Changes to a nanobody at its interface with an OmpR/PhoB-type domain

The target is an OmpR/PhoB-type domain-containing protein from an unclassified Mesorhizobium.

Target sequence: MIACPLCKAAVGVPALADLLVSRGIRGLEASILGAVWKGKGMPVSTERLFDAMYADDPDGGPSPTRMYLTFNKALARLNSLLDGSGVSVIAVGFRQGYRLALSMGE

Starting nanobody, numbered sequentially along the chain: DVQLVESGGGSVQAGGSLRLSCAASGKYTNFLVMGWFRQAPGKEREGVAAGSSDGSTTYYADSVKGRFTVSLDNAENTVYLQMNSLKPEDTALYYCAANQVDGDPGVASEFYLYWGQGTQVTVSS

A model of the two together, with the target as the first chain:
Amino acid sequence: MIACPLCKAAVGVPALADLLVSRGIRGLEASILGAVWKGKGMPVSTERLFDAMYADDPDGGPSPTRMYLTFNKALARLNSLLDGSGVSVIAVGFRQGYRLALSMGE
Amino acid sequence: DVQLVESGGGSVQAGGSLRLSCAASGKYTNFLVMGWFRQAPGKEREGVAAGSSDGSTTYYADSVKGRFTVSLDNAENTVYLQMNSLKPEDTALYYCAANQVDGDPGVASEFYLYWGQGTQVTVSS
Repeated sequence: MIACPLCKAAVGVPALADLLVSRGIRGLEASILGAVWKGKGMPVSTERLFDAMYADDPDGGPSPTRMYLTFNKALARLNSLLDGSGVSVIAVGFRQGYRLALSMGE
Repeated sequence: DVQLVESGGGSVQAGGSLRLSCAASGKYTNFLVMGWFRQAPGKEREGVAAGSSDGSTTYYADSVKGRFTVSLDNAENTVYLQMNSLKPEDTALYYCAANQVDGDPGVASEFYLYWGQGTQVTVSS
């Protein structure tokens, strides 16, 4: 069963906006988190994440190699900023997308 | 913190075999792309072999095709490099590299975010 983070009655799941402010999540990291949040627990493809990261870039973003390097760094930093929050962004598998993971108690 | 630790290096005569291992430790839960690079004295670091975590995509440098095999053990968060028919030209410091994001294995070294400290392989004639 897939649960919407905003619709789940789980204790300690914060609203996205509160999480962004309290953890100082901005820029590309915020774009990534926002995109996976919209996935409602379903995997979000790397392509959709790149679209979110570069939505306001008139050139569509940097080269593909640079996009992956930037994403790698941004994802690592995002999960560092989320440490201890009960929320993280995890890969489902090679080319299987990314989703929210909830590590709080049941 | 993610750490990659290589092991299995050593000295061997030409024609011999070695198996390198690279184990991840720390807070890492998933590698999606892992690879091996090498650097001989006075030369630039070069990609040797790489693979995706599901085994669907692999890369081998032309100089090692048919002799080296990369494999991953997702349960142990470990990548291996089986090196057969070793030549003196394979002498180098071998580095493990990895990413938590998907991408094309075999892209330049600048693509990889996580690196080990290296293990020495010496092949004598």

All structures and binding effects described here are computed predictions rather than measurements.

The first variant changes E to L at position 110, in the binder's CDR3, where the glutamate only grazes target L69. The change is expected to make little difference, and the starting design remains the parent. Leucine also just brushes L69, so its hydrophobic side chain probably buries too little surface to matter.

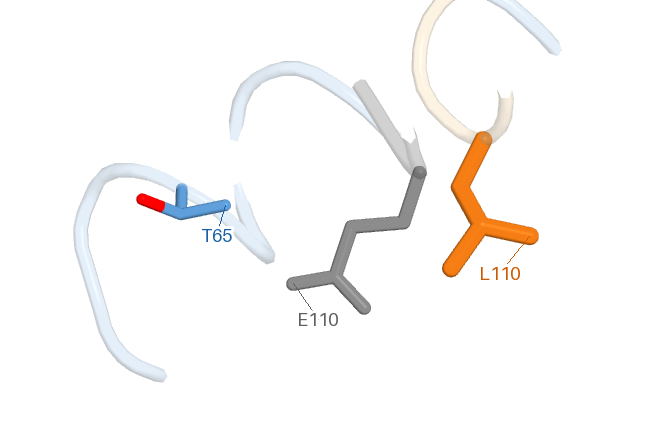
E to L at position 110 near target T65, with the old side chain gray, the new one orange and target residues blue. Each close-up shows one of several predicted models, with close polar atoms joined by dashes; the text goes by what most predictions agree on, which may be fewer bonds.

Two CDR3 changes come together: N to S at position 99 and Y to F at position 112. N99 hydrogen-bonds to and packs against target N72, while Y112 has no lasting target contact. The pair is expected to help, and this variant becomes the parent. Serine keeps the hydrogen bond, and F112 stays out of contact. Binder Q100 gains a backbone hydrogen bond to target Y98 as binder D102 loses its bonds there, and binder E110 settles against target L69. The smaller serine may let the loop reseat, though neither change is tested alone.

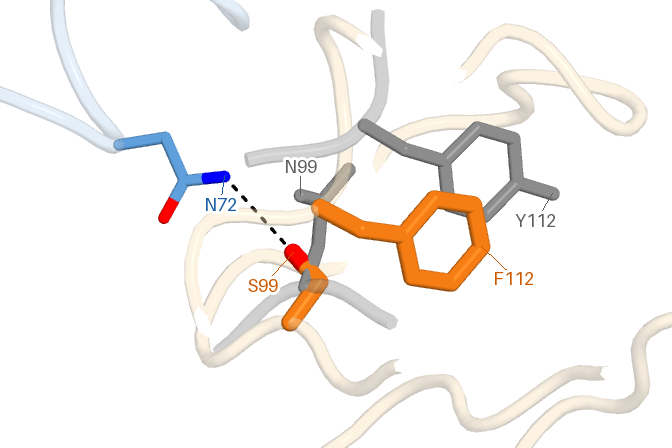
N to S at position 99 and Y to F at position 112, with target N72.

The next variant changes Y to N at position 28 and L to I at position 32, both in CDR1, and D to W at position 102 in CDR3. Y28 rests on target N79 and S88, and L32 on target A91, G93 and F94. D102 lies against target F94 and R95, hydrogen-bonding to the R95 backbone. Together the changes are expected to hurt badly, and they are dropped. No reliable bound structure emerges. Tryptophan may be too bulky for the aspartate's site, but either CDR1 change could share the blame.

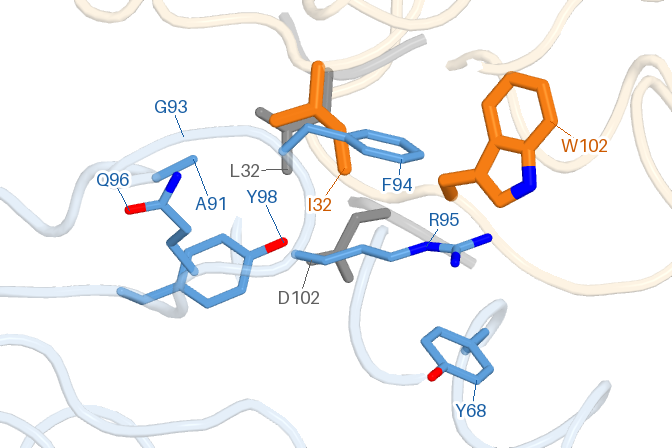
D to W at position 102 and L to I at position 32, with target A91, F94, R95 and Y98.

In CDR2, D to S at position 54 replaces a side chain that packs against target F94. This is expected to hurt, so the parent keeps aspartate. Serine still meets F94, while binder Y28, in another loop, loses its packing on target N79. The local contacts do not explain the result.

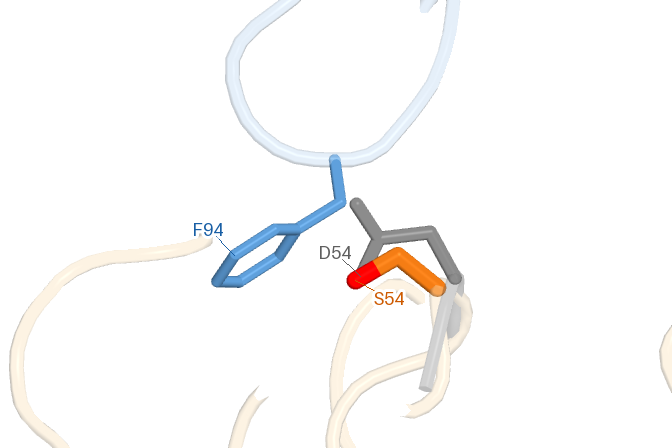
D to S at position 54, with target F94.

V to I at position 33 in CDR1 is paired with D to N at position 102. V33 lightly touches target F94, and D102 sits against F94 and R95. The pair is expected to hurt severely and is discarded. The complex cannot be modelled with confidence. Asparagine is close to aspartate in size, so the loss of negative charge beside the arginine may matter, as may crowding by the longer isoleucine.

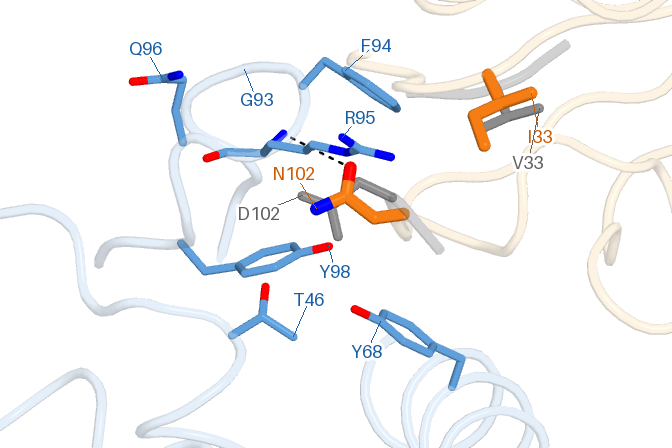
D to N at position 102 and V to I at position 33, with target T46, F94, R95 and Y98.

Another variant combines D to N at position 54 with S to N at position 99. D54 contacts target F94, and S99 hydrogen-bonds to target N72. These changes are expected to hurt, and the parent stands. Both contacts survive, and binder D102 regains its backbone hydrogen bond to target Y98. The contacts offer no clear cause, although the result fits a preference for aspartate at 54, serine at 99, or both.

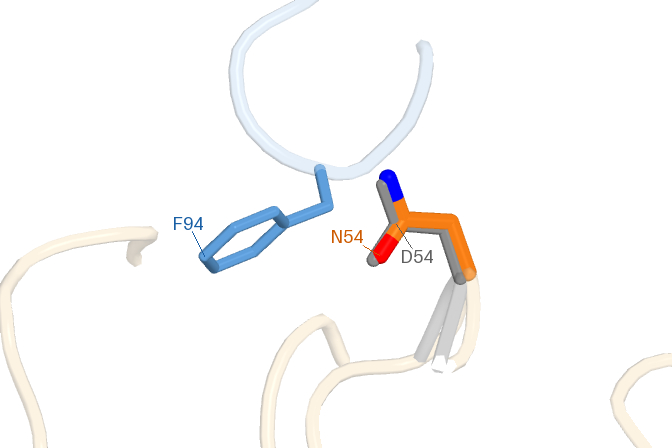
D to N at position 54, with target F94.

K to E at position 27 reverses the charge of a CDR1 residue that forms a salt bridge with target D83. The reversal is expected to hurt, and lysine stays. Glutamate puts a negative charge close to D83, most likely turning an attraction into a repulsion.

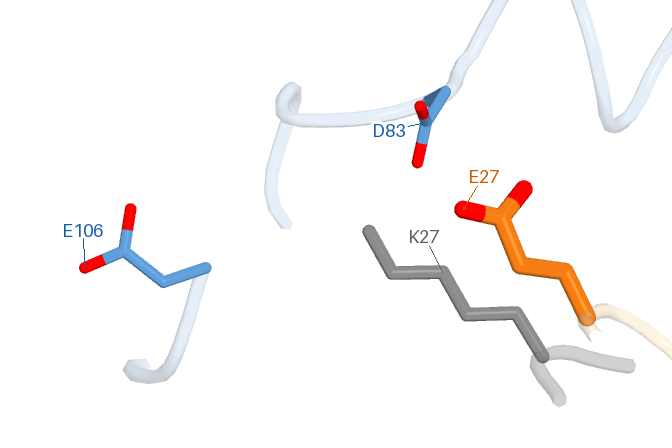
K to E at position 27, with target D83 and E106.

At position 103 in CDR3, G changes to Y. The glycine makes only glancing contact with target Y68 and F94. Here the change is expected to help, and it is carried forward. Tyrosine packs against Y68 and hydrogen-bonds to target T65. Binder V33 now packs on target F94 and binder F111 on T65, although binder S99 loses its bond to target N72. The ring probably covers helix surface that glycine, with no side chain, leaves exposed.

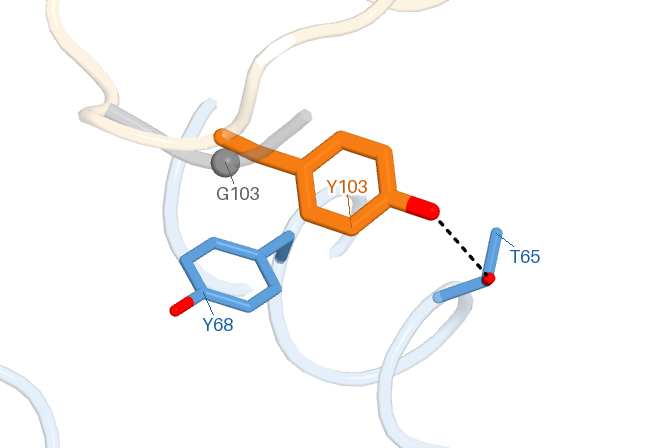
G to Y at position 103, with target T65 and Y68.

D to S at position 102 comes with Y to F at position 103. In the current parent, D102 hydrogen-bonds to target T46 and packs on F94 and R95, while Y103 engages target T65 and Y68. The combination is expected to hurt and is not kept. Serine retains the packing and bonds to the R95 backbone instead of T46. Phenylalanine loses T65 and Y68 and merely skims F94. Binder V101 gains packing on target Y68, and binder D104 a salt bridge with R95, but these apparently cannot make up for the lost contacts.

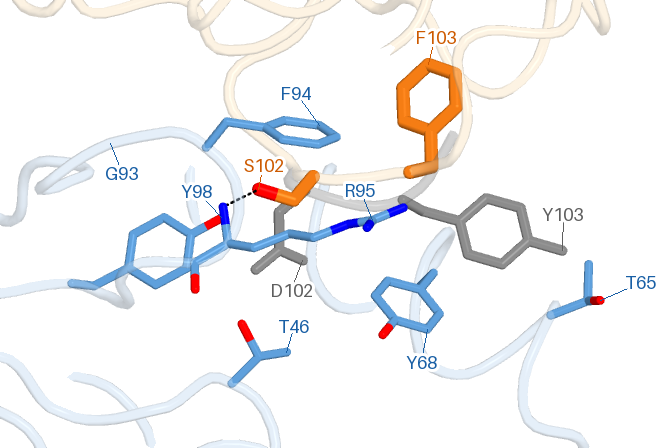
D to S at position 102 and Y to F at position 103, with target T46, T65, Y68, F94 and R95.

The next changes are T to S at position 57 in CDR2 and Q to Y at position 100 in CDR3. T57 hardly reaches target F94, and Q100 makes a backbone hydrogen bond to target Y98. This variant is expected to help and takes over as parent. S57 remains peripheral. Y100 keeps the bond, adds a backbone bond to target N72 and packs on target L75 and A76. Binder L32 gains contact with target Y98, and binder S99 recovers its bond to N72, while binder N30 loses one to the target A91 backbone. An aromatic ring on a hydrophobic helix patch is a plausible source of the gain, though the two changes are not separated.

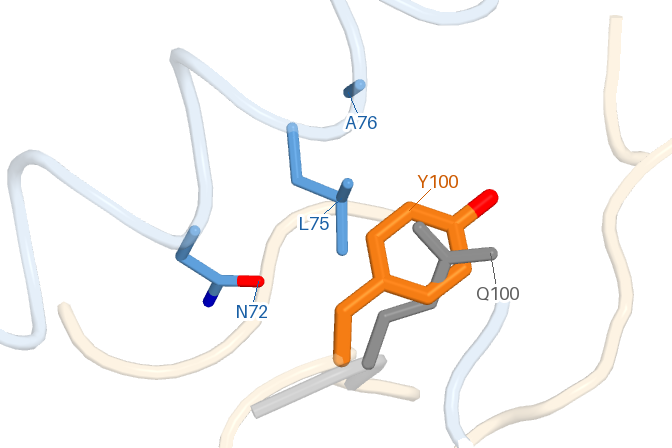
Q to Y at position 100, with target N72, L75 and A76.

L to Q at position 32 accompanies E to R at position 110. L32 packs against target A91, G93, F94 and Y98, and E110 against target L69. The pair is expected to leave binding about the same, so the parent is retained. Glutamine gives up G93 but hydrogen-bonds to Y98 and the F94 backbone, and binder N30 re-engages target A91. Arginine still lies on L69. The new hydrogen bonds may only repay the cost of burying a polar group, and position 110 seems tolerant of charge.

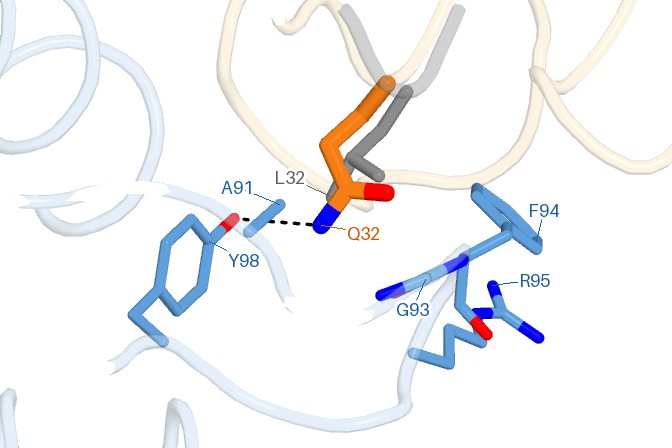
L to Q at position 32, with target A91, G93, F94, R95 and Y98.

Three changes follow: V to I at position 33, S to Y at position 99 and D to Y at position 102. V33 packs on target F94, S99 bonds to target N72, and D102 contacts target T46, F94 and R95. The set is expected to hurt greatly and is abandoned. The prediction yields no dependable binding arrangement. Every change enlarges a residue already touching the target, so crowding is a reasonable guess, but no single cause can be assigned.

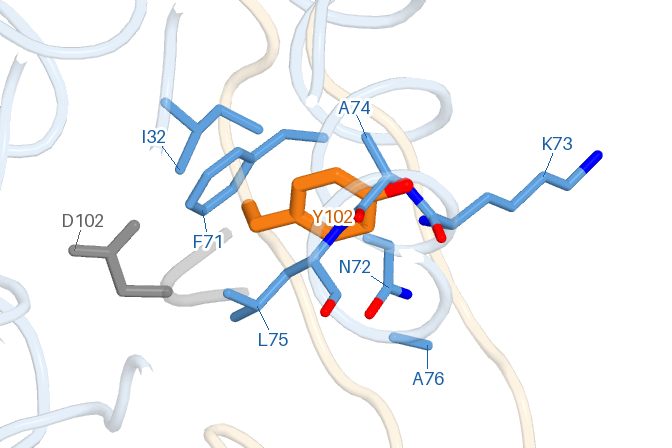
D to Y at position 102, with the variant laid onto the parent's pose and target I32 and F71 through A76 drawn.

A further variant changes Y to H at position 28, N to I at position 30 and F to Y at position 112. Y28 packs on target N79 and S88. N30, also in CDR1, grazes target I90 and A91, and F112 grazes target N72. All three together are expected to help, giving a new parent. Histidine keeps the N79 packing and hydrogen-bonds to the N79 backbone and to D83. Isoleucine packs on I90, while the restored Y112 has no persistent contact. CDR1 now seems better matched to the target, with a polar ring beside polar groups and a hydrophobic side chain on a hydrophobic strand residue, although the individual contributions are unknown.

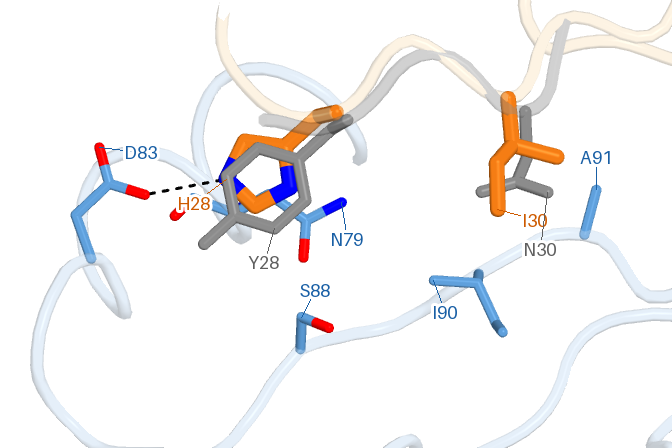
Y to H at position 28 and N to I at position 30, with target N79, D83, S88, I90 and A91.

D to S at position 102 is now combined with Y to R at position 103. D102 holds target T46, F94 and R95, and Y103 packs on target Y68. This pairing is expected to hurt, and both parent residues stay. Serine keeps only F94, whereas arginine packs on Y68 and bonds to target T65. Binder D54 and S57 gain contacts around target F94, but binder L32 and V33 lose their packing on it. Serine at 102 lacks the T46 bond in both variants that carry it, which suggests that the aspartate helps position the binder.

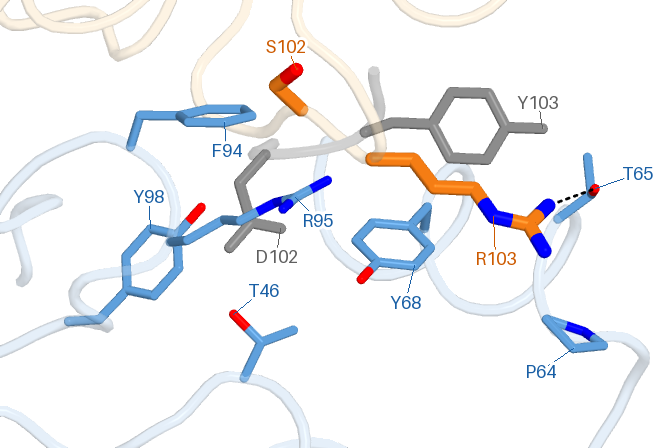
D to S at position 102 and Y to R at position 103, with target T46, T65, Y68, F94 and R95.

H to N at position 28 is made alongside S to T at position 99. H28 engages target N79 and D83, and S99 bonds to target N72. Both changes are chemically modest, yet they are expected to hurt a great deal and are rejected. Asparagine packs on N79 but makes neither of histidine's hydrogen bonds. Threonine keeps the N72 bond, while binder L113 slips off target K73. Asparagine may be too short to bridge N79 and D83, and the extra methyl group at 99 may disturb CDR3.

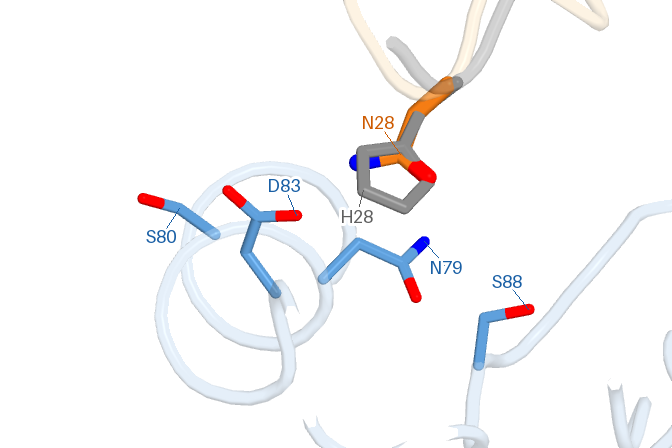
H to N at position 28, with target N79, S80, D83 and S88.

L to V at position 32, S to A at position 53 in CDR2 and Y to K at position 100 are made together. L32 spans target A91, G93, F94 and Y98, S53 just reaches F94, and Y100 covers target L75 and A76. The variant is expected to hurt substantially, leaving the parent in place. Valine loses A91 and Y98, and alanine remains marginal. Lysine loses the helix packing and the backbone bond to target N72. Binder K27 and H28 also let go of target D83. Despite some gains elsewhere, poorer coverage of two nonpolar surfaces probably unsettles the fit.

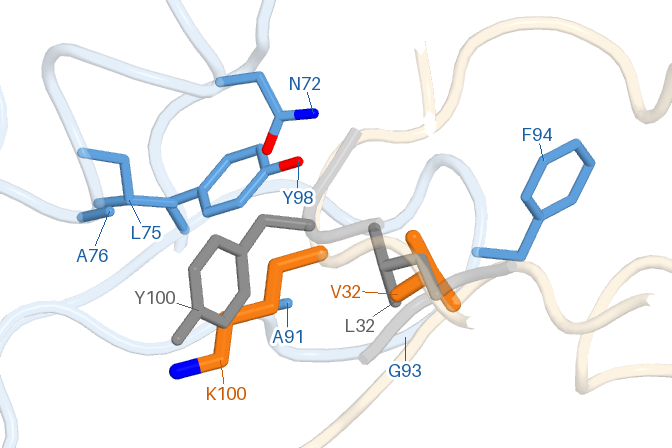
L to V at position 32 and Y to K at position 100, with target N72, L75, A76, A91, F94 and Y98.

The best design overall is this surviving parent, with a confidently modelled interface and predicted binding far better than the start's. It carries Y to H at position 28, N to I at 30, T to S at 57, N to S at 99, Q to Y at 100 and G to Y at 103.

Final sequence: DVQLVESGGGSVQAGGSLRLSCAASGKHTIFLVMGWFRQAPGKEREGVAAGSSDGSSTYYADSVKGRFTVSLDNAENTVYLQMNSLKPEDTALYYCAASYVDYDPGVASEFYLYWGQGTQVTVSS

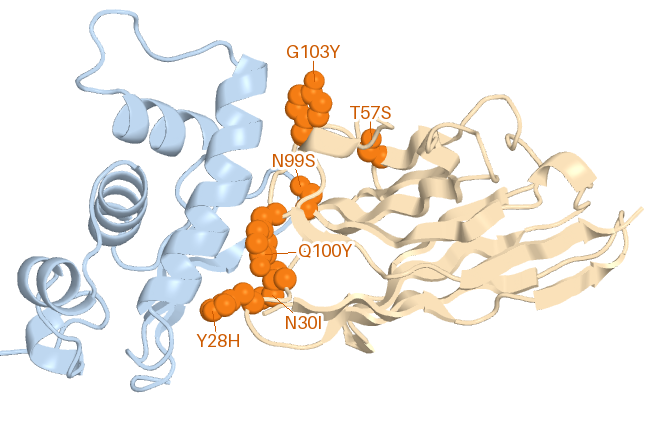
The final complex, with the target pale blue, the binder pale orange and side chains that differ from the start as orange spheres.

Against this target, the predictions favor a CDR3 that covers the helical surface with tyrosines, at 103 against target Y68 and at 100 against target L75 and A76, with a small serine at 99 bonding to target N72. In CDR1 they favor a positive charge at 27 facing target D83, histidine at 28 between target N79 and D83, and isoleucine at 30 on target I90. Around target F94 they favor aspartate at 54 and 102, valine at 33, and a side chain at 32 with the reach of leucine or glutamine. Position 110 appears permissive.

The predictions argue against a negative charge at 27 and serine at 54, each tested alone. From combined changes, they also caution against replacing D102, enlarging 33 or 99, shortening 28 or 32, and giving up either of the tyrosines at 100 and 103.